# Designing an antibody Fv against an HTH arsR-type domain-containing protein

The target is an HTH arsR-type domain-containing protein from Acrocarpospora.

Target sequence: MPRVNAAPKQSPLEKSQEAQYISIFRALSEPLRLEILSLFDDEGRCACTHLEERLPISKSTISYHIKILYEAGLINIRKEGRFYHYDLRTDVFDYFVPDLLERVRGERSTRV

Starting Fv, numbered sequentially along each chain: VH: EVKLQESGPSLVKPSQTLSLTCSVTGDSSRGGEWSWIRQFPGNRLEYMGFVTYSGETYYNPSLKSRISITRDTSKNQYYLDLNSVTTEDTAVYYCANLKKYYWGQGTTVTVSS VL: DIELTQSPATLSVTPGNSVSISCRASQSLTVIGTLHSLFWYQQKSHESPRLLIKYAFKLESGIPSRFSGSGSGTDFTLSINSVETEDLAVYFCQQSLEYPYTFGGGTKLEIK

Folding the sequences together gives this model.
Amino acid sequence: MPRVNAAPKQSPLEKSQEAQYISIFRALSEPLRLEILSLFDDEGRCACTHLEERLPISKSTISYHIKILYEAGLINIRKEGRFYHYDLRTDVFDYFVPDLLERVRGERSTRV
Amino acid sequence: EVKLQESGPSLVKPSQTLSLTCSVTGDSSRGGEWSWIRQFPGNRLEYMGFVTYSGETYYNPSLKSRISITRDTSKNQYYLDLNSVTTEDTAVYYCANLKKYYWGQGTTVTVSS
Amino acid sequence: DIELTQSPATLSVTPGNSVSISCRASQSLTVIGTLHSLFWYQQKSHESPRLLIKYAFKLESGIPSRFSGSGSGTDFTLSINSVETEDLAVYFCQQSLEYPYTFGGGTKLEIK
Repeated sequence: MPRVNAAPKQSPLEKSQEAQYISIFRALSEPLRLEILSLFDDEGRCACTHLEERLPISKSTISYHIKILYEAGLINIRKEGRFYHYDLRTDVFDYFVPDLLERVRGERSTRV
Repeated sequence: EVKLQESGPSLVKPSQTLSLTCSVTGDSSRGGEWSWIRQFPGNRLEYMGFVTYSGETYYNPSLKSRISITRDTSKNQYYLDLNSVTTEDTAVYYCANLKKYYWGQGTTVTVSS
Repeated sequence: DIELTQSPATLSVTPGNSVSISCRASQSLTVIGTLHSLFWYQQKSHESPRLLIKYAFKLESGIPSRFSGSGSGTDFTLSINSVETEDLAVYFCQQSLEYPYTFGGGTKLEIK
């Protein structure tokens, strides 16, 4: 099943390249959201339950940060029954912030 | 340097199975979609499908149930099987990763009696 | 399937002059903001395709600056400023918005 077929609903502020960059940088300006991104697997997938297991924060706090990443267009959300899964939009990262995912994962690896 | 190298027979008889191997060297990452793309005489390109490192697959509906794409992660190899070939399957076959923009050099397969 | 229609099918040009190649999609290729899932490839005789332009506008590393991309939505253009003899090739557009990925029919550039 393809992972990159859906576009998120764009905010009204994403009409220009500058506005879209601002939205993305605001979403990435939080250390916890960078940590969330580092927990996606090599195929760009992450289960909500995986985040709950690895992060010392509540489900509602996770949901708050996921919403910010989603609204910036950085991830897609899939619901399978009652379980949520997240997919990286690697084209958005590659276009607007090249190399970011590689650096985030590399930094995580060196901390281990 | 990343290299994708296709291998397999250059001549296949109608009704047989076309089987090709893509060997990938120089890239140890597990990301992306390892795809097969073919180019017919006259230059038309057709995306056939992909397999991921974890084994997720996609097949172009135009190939229906004739296509199978598999992998051997220990060898870093990706395989195409196309069943029940006809002369219309004569093409240059490429393996590729369109997320990383890697293309093999292509291998020509002729389907003929 | 997203159909990509290229025009012209063949283009003949004197070195030093400029050319434009059109790619029209059967539906919008906009992902988010200025990001369009449209790519341009060059294919010389007996070679595999070579990426020229990513995301409609982004010149791939190592590609001469005489190549550029423009357009949005459904209409895209590859421009070659001051064509050189080594530009003899077939040029393809390609979309990665949805599976199956599709290619334009190609434009053969001939040098007079």

Every structure and effect on binding described here comes from computation rather than experiment.

## 1. Light-chain F57D

Following light-chain F57D, the complex is predicted to be more stable than with the starting Fv. In CDR-L2, phenylalanine only grazes target Y95, whereas aspartate hydrogen-bonds to it, so a polar partner probably suits this tyrosine better. Heavy-chain E56 also gains contact with target P2. This design becomes the reference, the best so far, on which new mutations are made and judged.

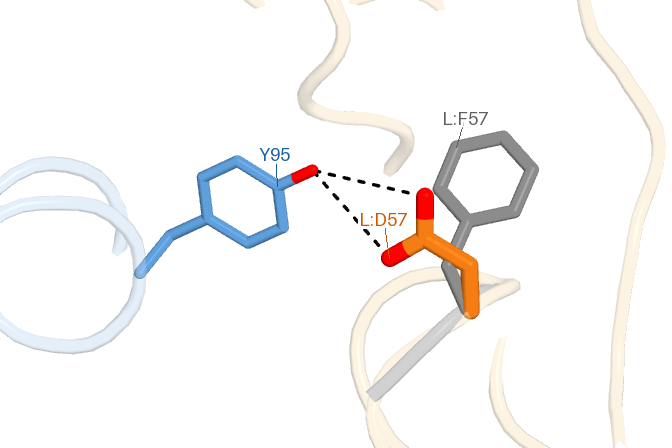
Light-chain F57D beside target Y95, with the old side chain gray, the new one orange and the target blue. Each close-up shows one of several predicted models, with close polar atoms joined by dashes; the text follows the consensus of the predictions, so the two can differ.

## 2. Heavy-chain K99Q

Carrying heavy-chain K99Q, the Fv is expected to bind less readily. Neither side chain at this CDR-H3 position touches the target consistently, so direct contacts do not explain the result. Elsewhere, heavy-chain E56 leaves target P2, and light-chain Y99 leaves target N5. The reference keeps lysine.

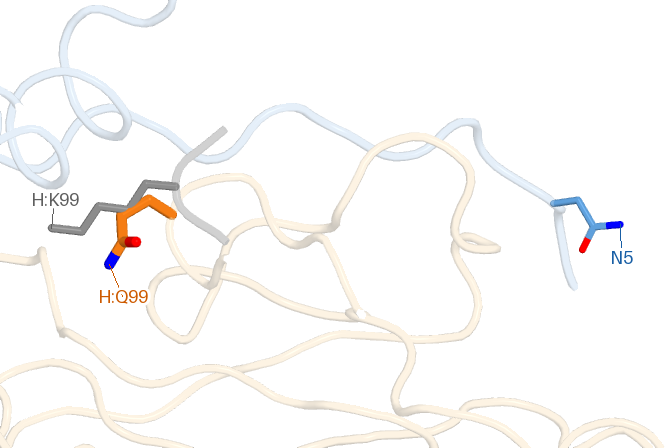
Heavy-chain K99Q, shown with target N5.

## 3. Heavy-chain K99L, light-chain V31Y and G33I

With heavy-chain K99L and light-chain V31Y and G33I, the design is predicted to rank far below the reference and is dropped. The lysine has no lasting contact, and the two original CDR-L1 residues only skim the target. Bulkier replacements may crowd that loop, but no reliable bound arrangement emerges to show this.

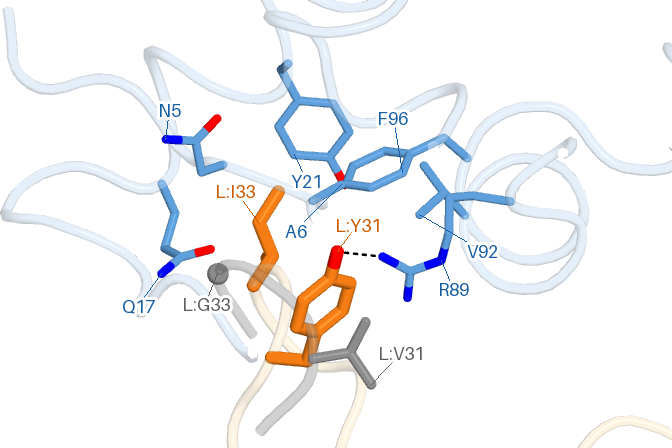
Light-chain V31Y and G33I, with target residues including Q17, Y21, R89 and F96.

## 4. Heavy-chain Y53K

Heavy-chain Y53K has essentially no effect on predicted binding. In CDR-H2, a glancing contact with target E43 becomes a backbone hydrogen bond, which needs no lysine side chain. The Fv also shifts and loses contacts with target P2 and N5, perhaps cancelling the gain. Tyrosine stays.

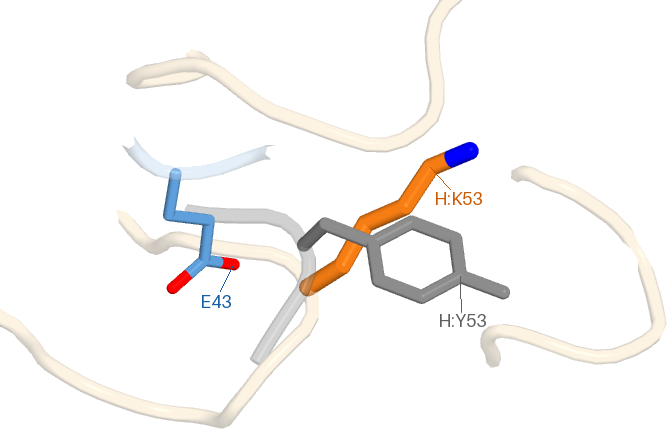
Heavy-chain Y53K beside target E43.

## 5. Light-chain T34G

Following light-chain T34G, the modelled complex is far less stable. This CDR-L1 threonine rests against target Q17 and hydrogen-bonds to both Q17 and Y95. With glycine, the Fv cannot be placed reliably. Removing the hydroxyl and methyl groups probably costs contacts and loosens the loop. Threonine is retained.

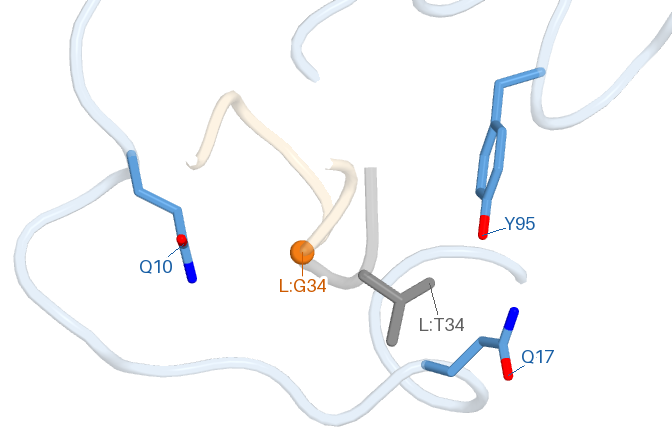
Light-chain T34G laid onto the reference pose, with target Q10, Q17 and Y95.

## 6. Heavy-chain E33D, light-chain I32E and T34M

Given heavy-chain E33D and light-chain I32E and T34M, the Fv is expected to bind much less readily, and its position becomes uncertain. Heavy-chain E33 is peripheral, but light-chain I32 lies against target Q10, Q20 and F96, where a charge may be costly. Methionine also lacks threonine's hydroxyl. These effects cannot be separated, and none of the mutations is kept.

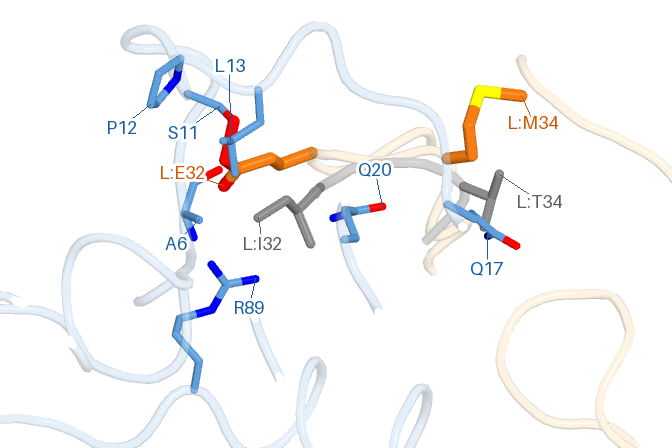
Light-chain I32E and T34M, with target residues including L13, Q17 and Q20.

## 7. Heavy-chain S54E

With heavy-chain S54E, predicted binding falls below that of the reference. Serine hydrogen-bonds to target E43 through both backbone and side chain. Glutamate still touches E43, but replaces those bonds with a close pair of negative charges that presumably repel. Serine stays.

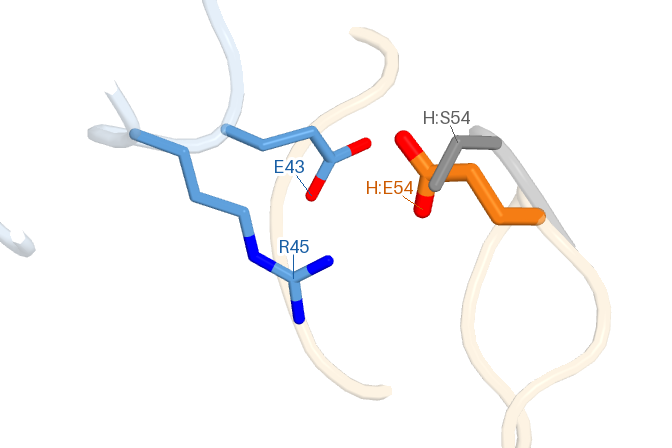
Heavy-chain S54E beside target E43 and R45.

## 8. Heavy-chain T52N, light-chain K58R and E60M

Together, heavy-chain T52N and light-chain K58R and E60M improve predicted binding. Asparagine settles against target E43, which threonine only brushes. Arginine preserves lysine's packing against target Y95, bonds to its backbone and adds a hydrogen bond to target Y21, plausibly through its longer reach. Light-chain position 60 has no persistent contact before or after.

The Fv shifts, and hydrogen bonds form from the heavy-chain Y53 backbone to target E43 and from heavy-chain Y101 to target D94. No single mutation can take the credit, and all three enter the new reference.

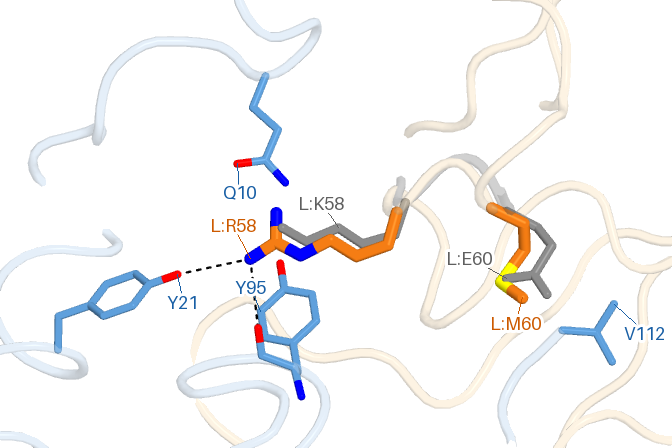
Light-chain K58R and E60M, with target residues including Y21 and Y95.

## 9. Light-chain I32Q and L35F

Following light-chain I32Q and L35F, the computed complex is more stable. Isoleucine lies against target Q20 and V92, whereas glutamine's neutral amide hydrogen-bonds to target Q20 and the G73 backbone. Phenylalanine meets the same target residues as leucine (D91, V92, Y95 and F96) and may fill this partly aromatic patch better.

Nearby, light-chain T34 gives up its bonds to target Y95 and gains contacts with target S16, Q17 and Q20. The pair joins the reference, with their separate contributions unknown.

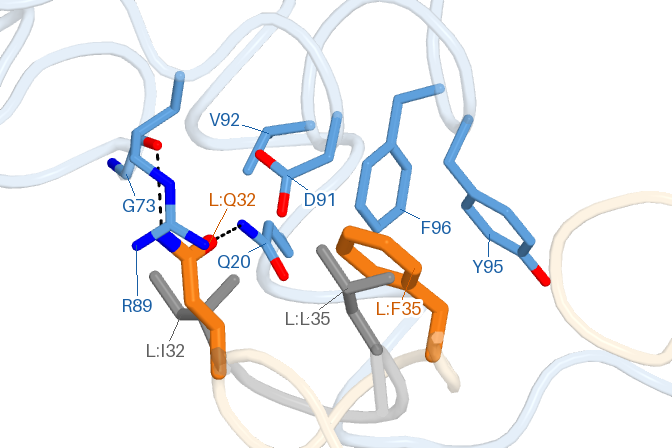
Light-chain I32Q and L35F, with target residues including Q20, G73, Y95 and F96.

## 10. Light-chain F35Y and Y55F

Carrying light-chain F35Y and Y55F, the Fv is predicted to bind far less readily. Both rings keep their packing, but position 35 gains a hydrogen bond to target D91 while position 55 loses one to target D94. Light-chain Q32 also loses its hold on target Q20 and G73. The new bond apparently cannot repay these losses, and the reference stands.

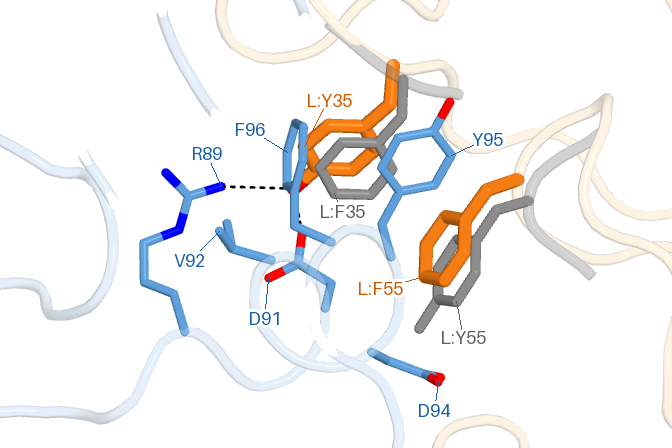
Light-chain F35Y and Y55F, with target residues including D91, D94 and Y95.

## 11. Light-chain Y55K

With light-chain Y55K, the design is expected to rank far below the reference and is set aside. Tyrosine lies across target D91, D94 and Y95 and hydrogen-bonds to D94. Lysine yields no dependable arrangement despite the nearby aspartates, suggesting that opposite charge cannot replace the ring and its hydroxyl.

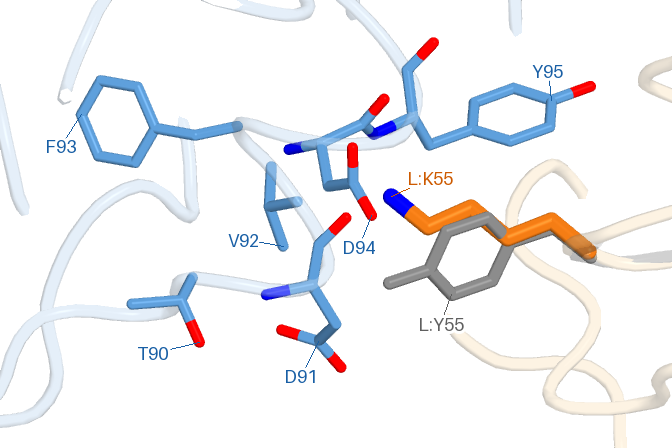
Light-chain Y55K laid onto the reference pose, near target D91, D94 and Y95.

## 12. Heavy-chain Y101L, light-chain R58K

Heavy-chain Y101L with light-chain R58K weakens predicted binding. Leucine cannot reproduce tyrosine's hydrogen bond to target D94, and lysine holds target Y95 but loses Y21. As the Fv shifts, light-chain Q32 moves from target Q20 and G73 to R89. A new salt bridge between heavy-chain R30 and target D42 seems insufficient compensation. Neither mutation is kept.

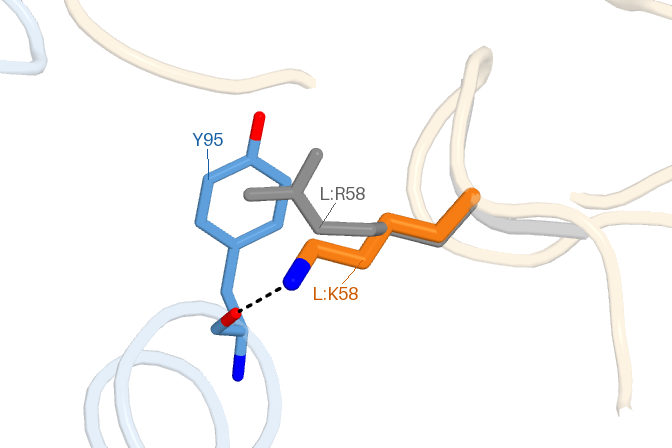
Light-chain R58K beside target Y95, with the reference laid onto the new pose.

## 13. Heavy-chain R30N and S54T, light-chain Y55D

Following heavy-chain R30N and S54T and light-chain Y55D, the modelled complex is much less stable, with no trustworthy geometry. The original heavy-chain residues contact target D42 and E43. Y55D removes a ring and would bring negative charge near target D91 and D94, a plausible but unisolated cause. The reference is unchanged.

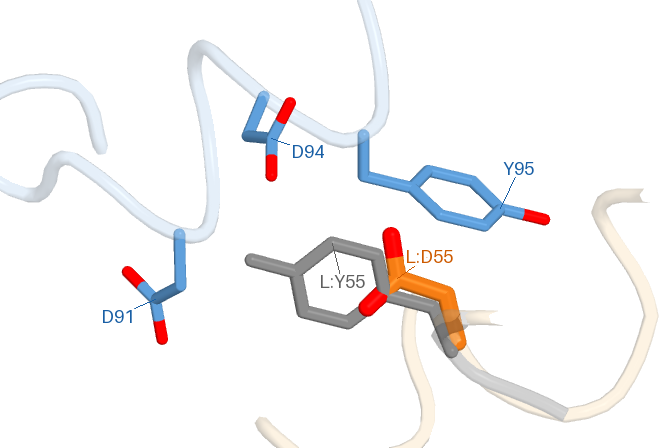
Light-chain Y55D laid onto the reference pose, with target D91, D94 and Y95.

## 14. Heavy-chain S54P, light-chain F35Y

Given heavy-chain S54P and light-chain F35Y, the Fv is expected to bind less readily. Proline, lacking a backbone NH, touches target E43 without serine's hydrogen bond, and heavy-chain N52 and Y53 lose E43 as the Fv shifts. Tyrosine again bonds to target D91 while light-chain Q32 loses its bond to target Q20, hinting that the added hydroxyl disturbs CDR-L1. Both mutations are dropped.

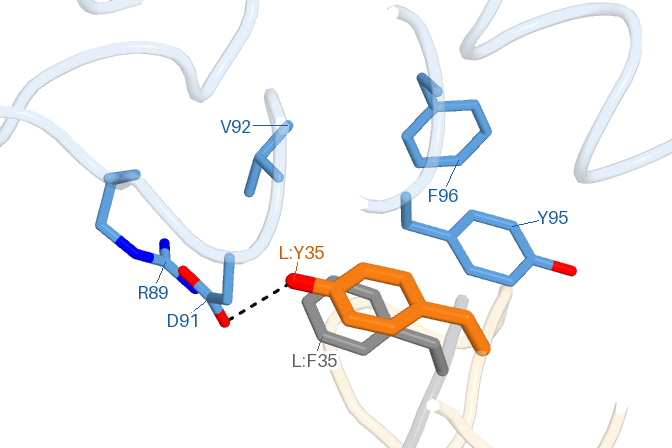
Light-chain F35Y, with target R89, D91, V92, Y95 and F96.

## 15. Heavy-chain N52D, light-chain F35S and Y55L

With heavy-chain N52D and light-chain F35S and Y55L, predicted binding falls far below that of the reference, which is retained. The new contacts are uncertain. The design removes two rings that rest on target Y95 and would place a carboxylate beside target E43, and any of these changes could contribute.

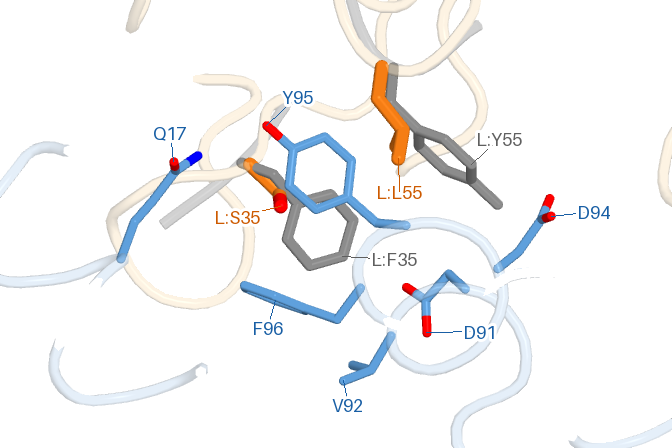
Light-chain F35S and Y55L laid onto the reference pose, near target D91, D94, Y95 and F96.

## 16. Light-chain T34L, F35M and D57T

Light-chain T34L, F35M and D57T greatly weaken predicted binding. In the shifted complex, leucine touches only target Q17 and lacks threonine's hydrogen bonds, methionine misses target F96, and position 57 no longer bonds to target Y95. The losses probably accumulate, and the design is discarded.

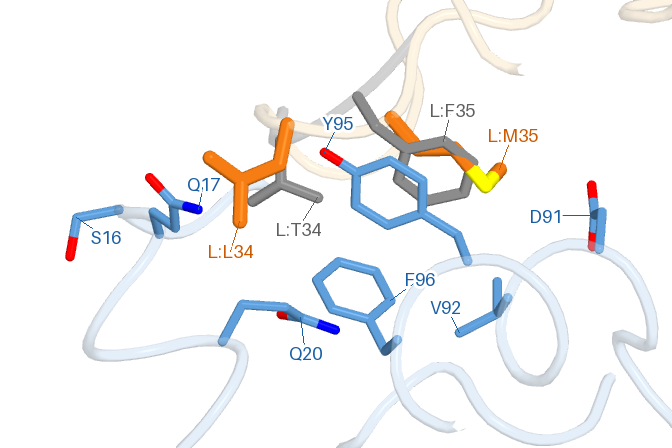
Light-chain T34L and F35M near target Q17, Q20, Y95 and F96, with the reference laid onto the new pose.

## 17. Heavy-chain G31T, light-chain V31I and F35D

Following heavy-chain G31T and light-chain V31I and F35D, the computed complex is far less stable and its arrangement unresolved. The original glycine and valine make only marginal contacts. Suspicion falls on F35D, which would put a charge against target V92 and F96 and beside acidic D91, but it is not tested alone. The reference stands.

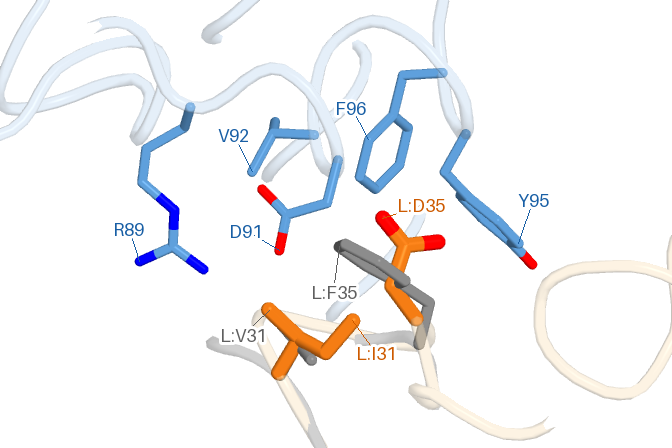
Light-chain V31I and F35D laid onto the reference pose, near target R89, D91, V92 and F96.

## What this target wants from a binder

Design 9 is the best overall and is predicted to bind far better than the starting Fv. It carries heavy-chain T52N and light-chain I32Q, L35F, F57D, K58R and E60M.

Final sequence: VH: EVKLQESGPSLVKPSQTLSLTCSVTGDSSRGGEWSWIRQFPGNRLEYMGFVNYSGETYYNPSLKSRISITRDTSKNQYYLDLNSVTTEDTAVYYCANLKKYYWGQGTTVTVSS VL: DIELTQSPATLSVTPGNSVSISCRASQSLTVQGTFHSLFWYQQKSHESPRLLIKYADRLMSGIPSRFSGSGSGTDFTLSINSVETEDLAVYFCQQSLEYPYTFGGGTKLEIK

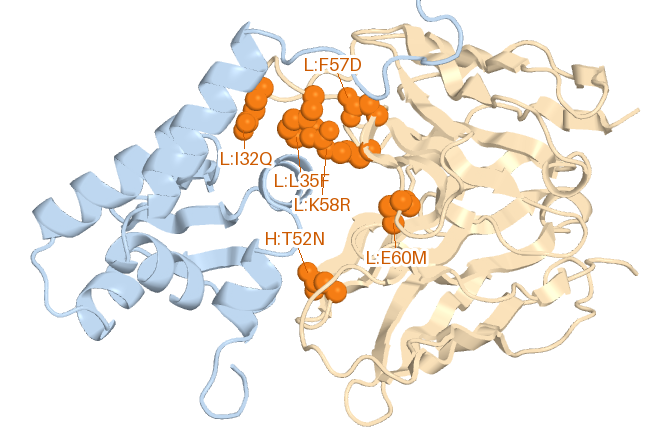
The final complex, with the target pale blue, the Fv pale orange and mutated side chains as orange spheres.

The predictions favor a light chain that surrounds the helical target patch from D91 to F96. Light-chain F35 supplies a nonpolar ring, Y55 a ring with a hydroxyl, and D57 a hydrogen-bond acceptor for target Y95, while light-chain R58 spans target Y95 and Y21. Target D94 takes hydrogen bonds from light-chain Y55 and heavy-chain Y101, plus a salt bridge from light-chain framework K54.

Neutral polar side chains are favored at light-chain Q32 and T34, facing target Q20 and its neighbors. The same holds at heavy-chain N52 and S54, whose loop offers backbone hydrogen bonds to target E43. Alongside, heavy-chain R30 rests on target D42, and heavy-chain E56 pairs with target R45.

The predictions disfavor adding negative charge beside the target's acidic residues, removing the rings at light-chain 35 or 55, and replacing light-chain T34 or heavy-chain K99. Preferences drawn from combined mutations remain less certain than those tested singly.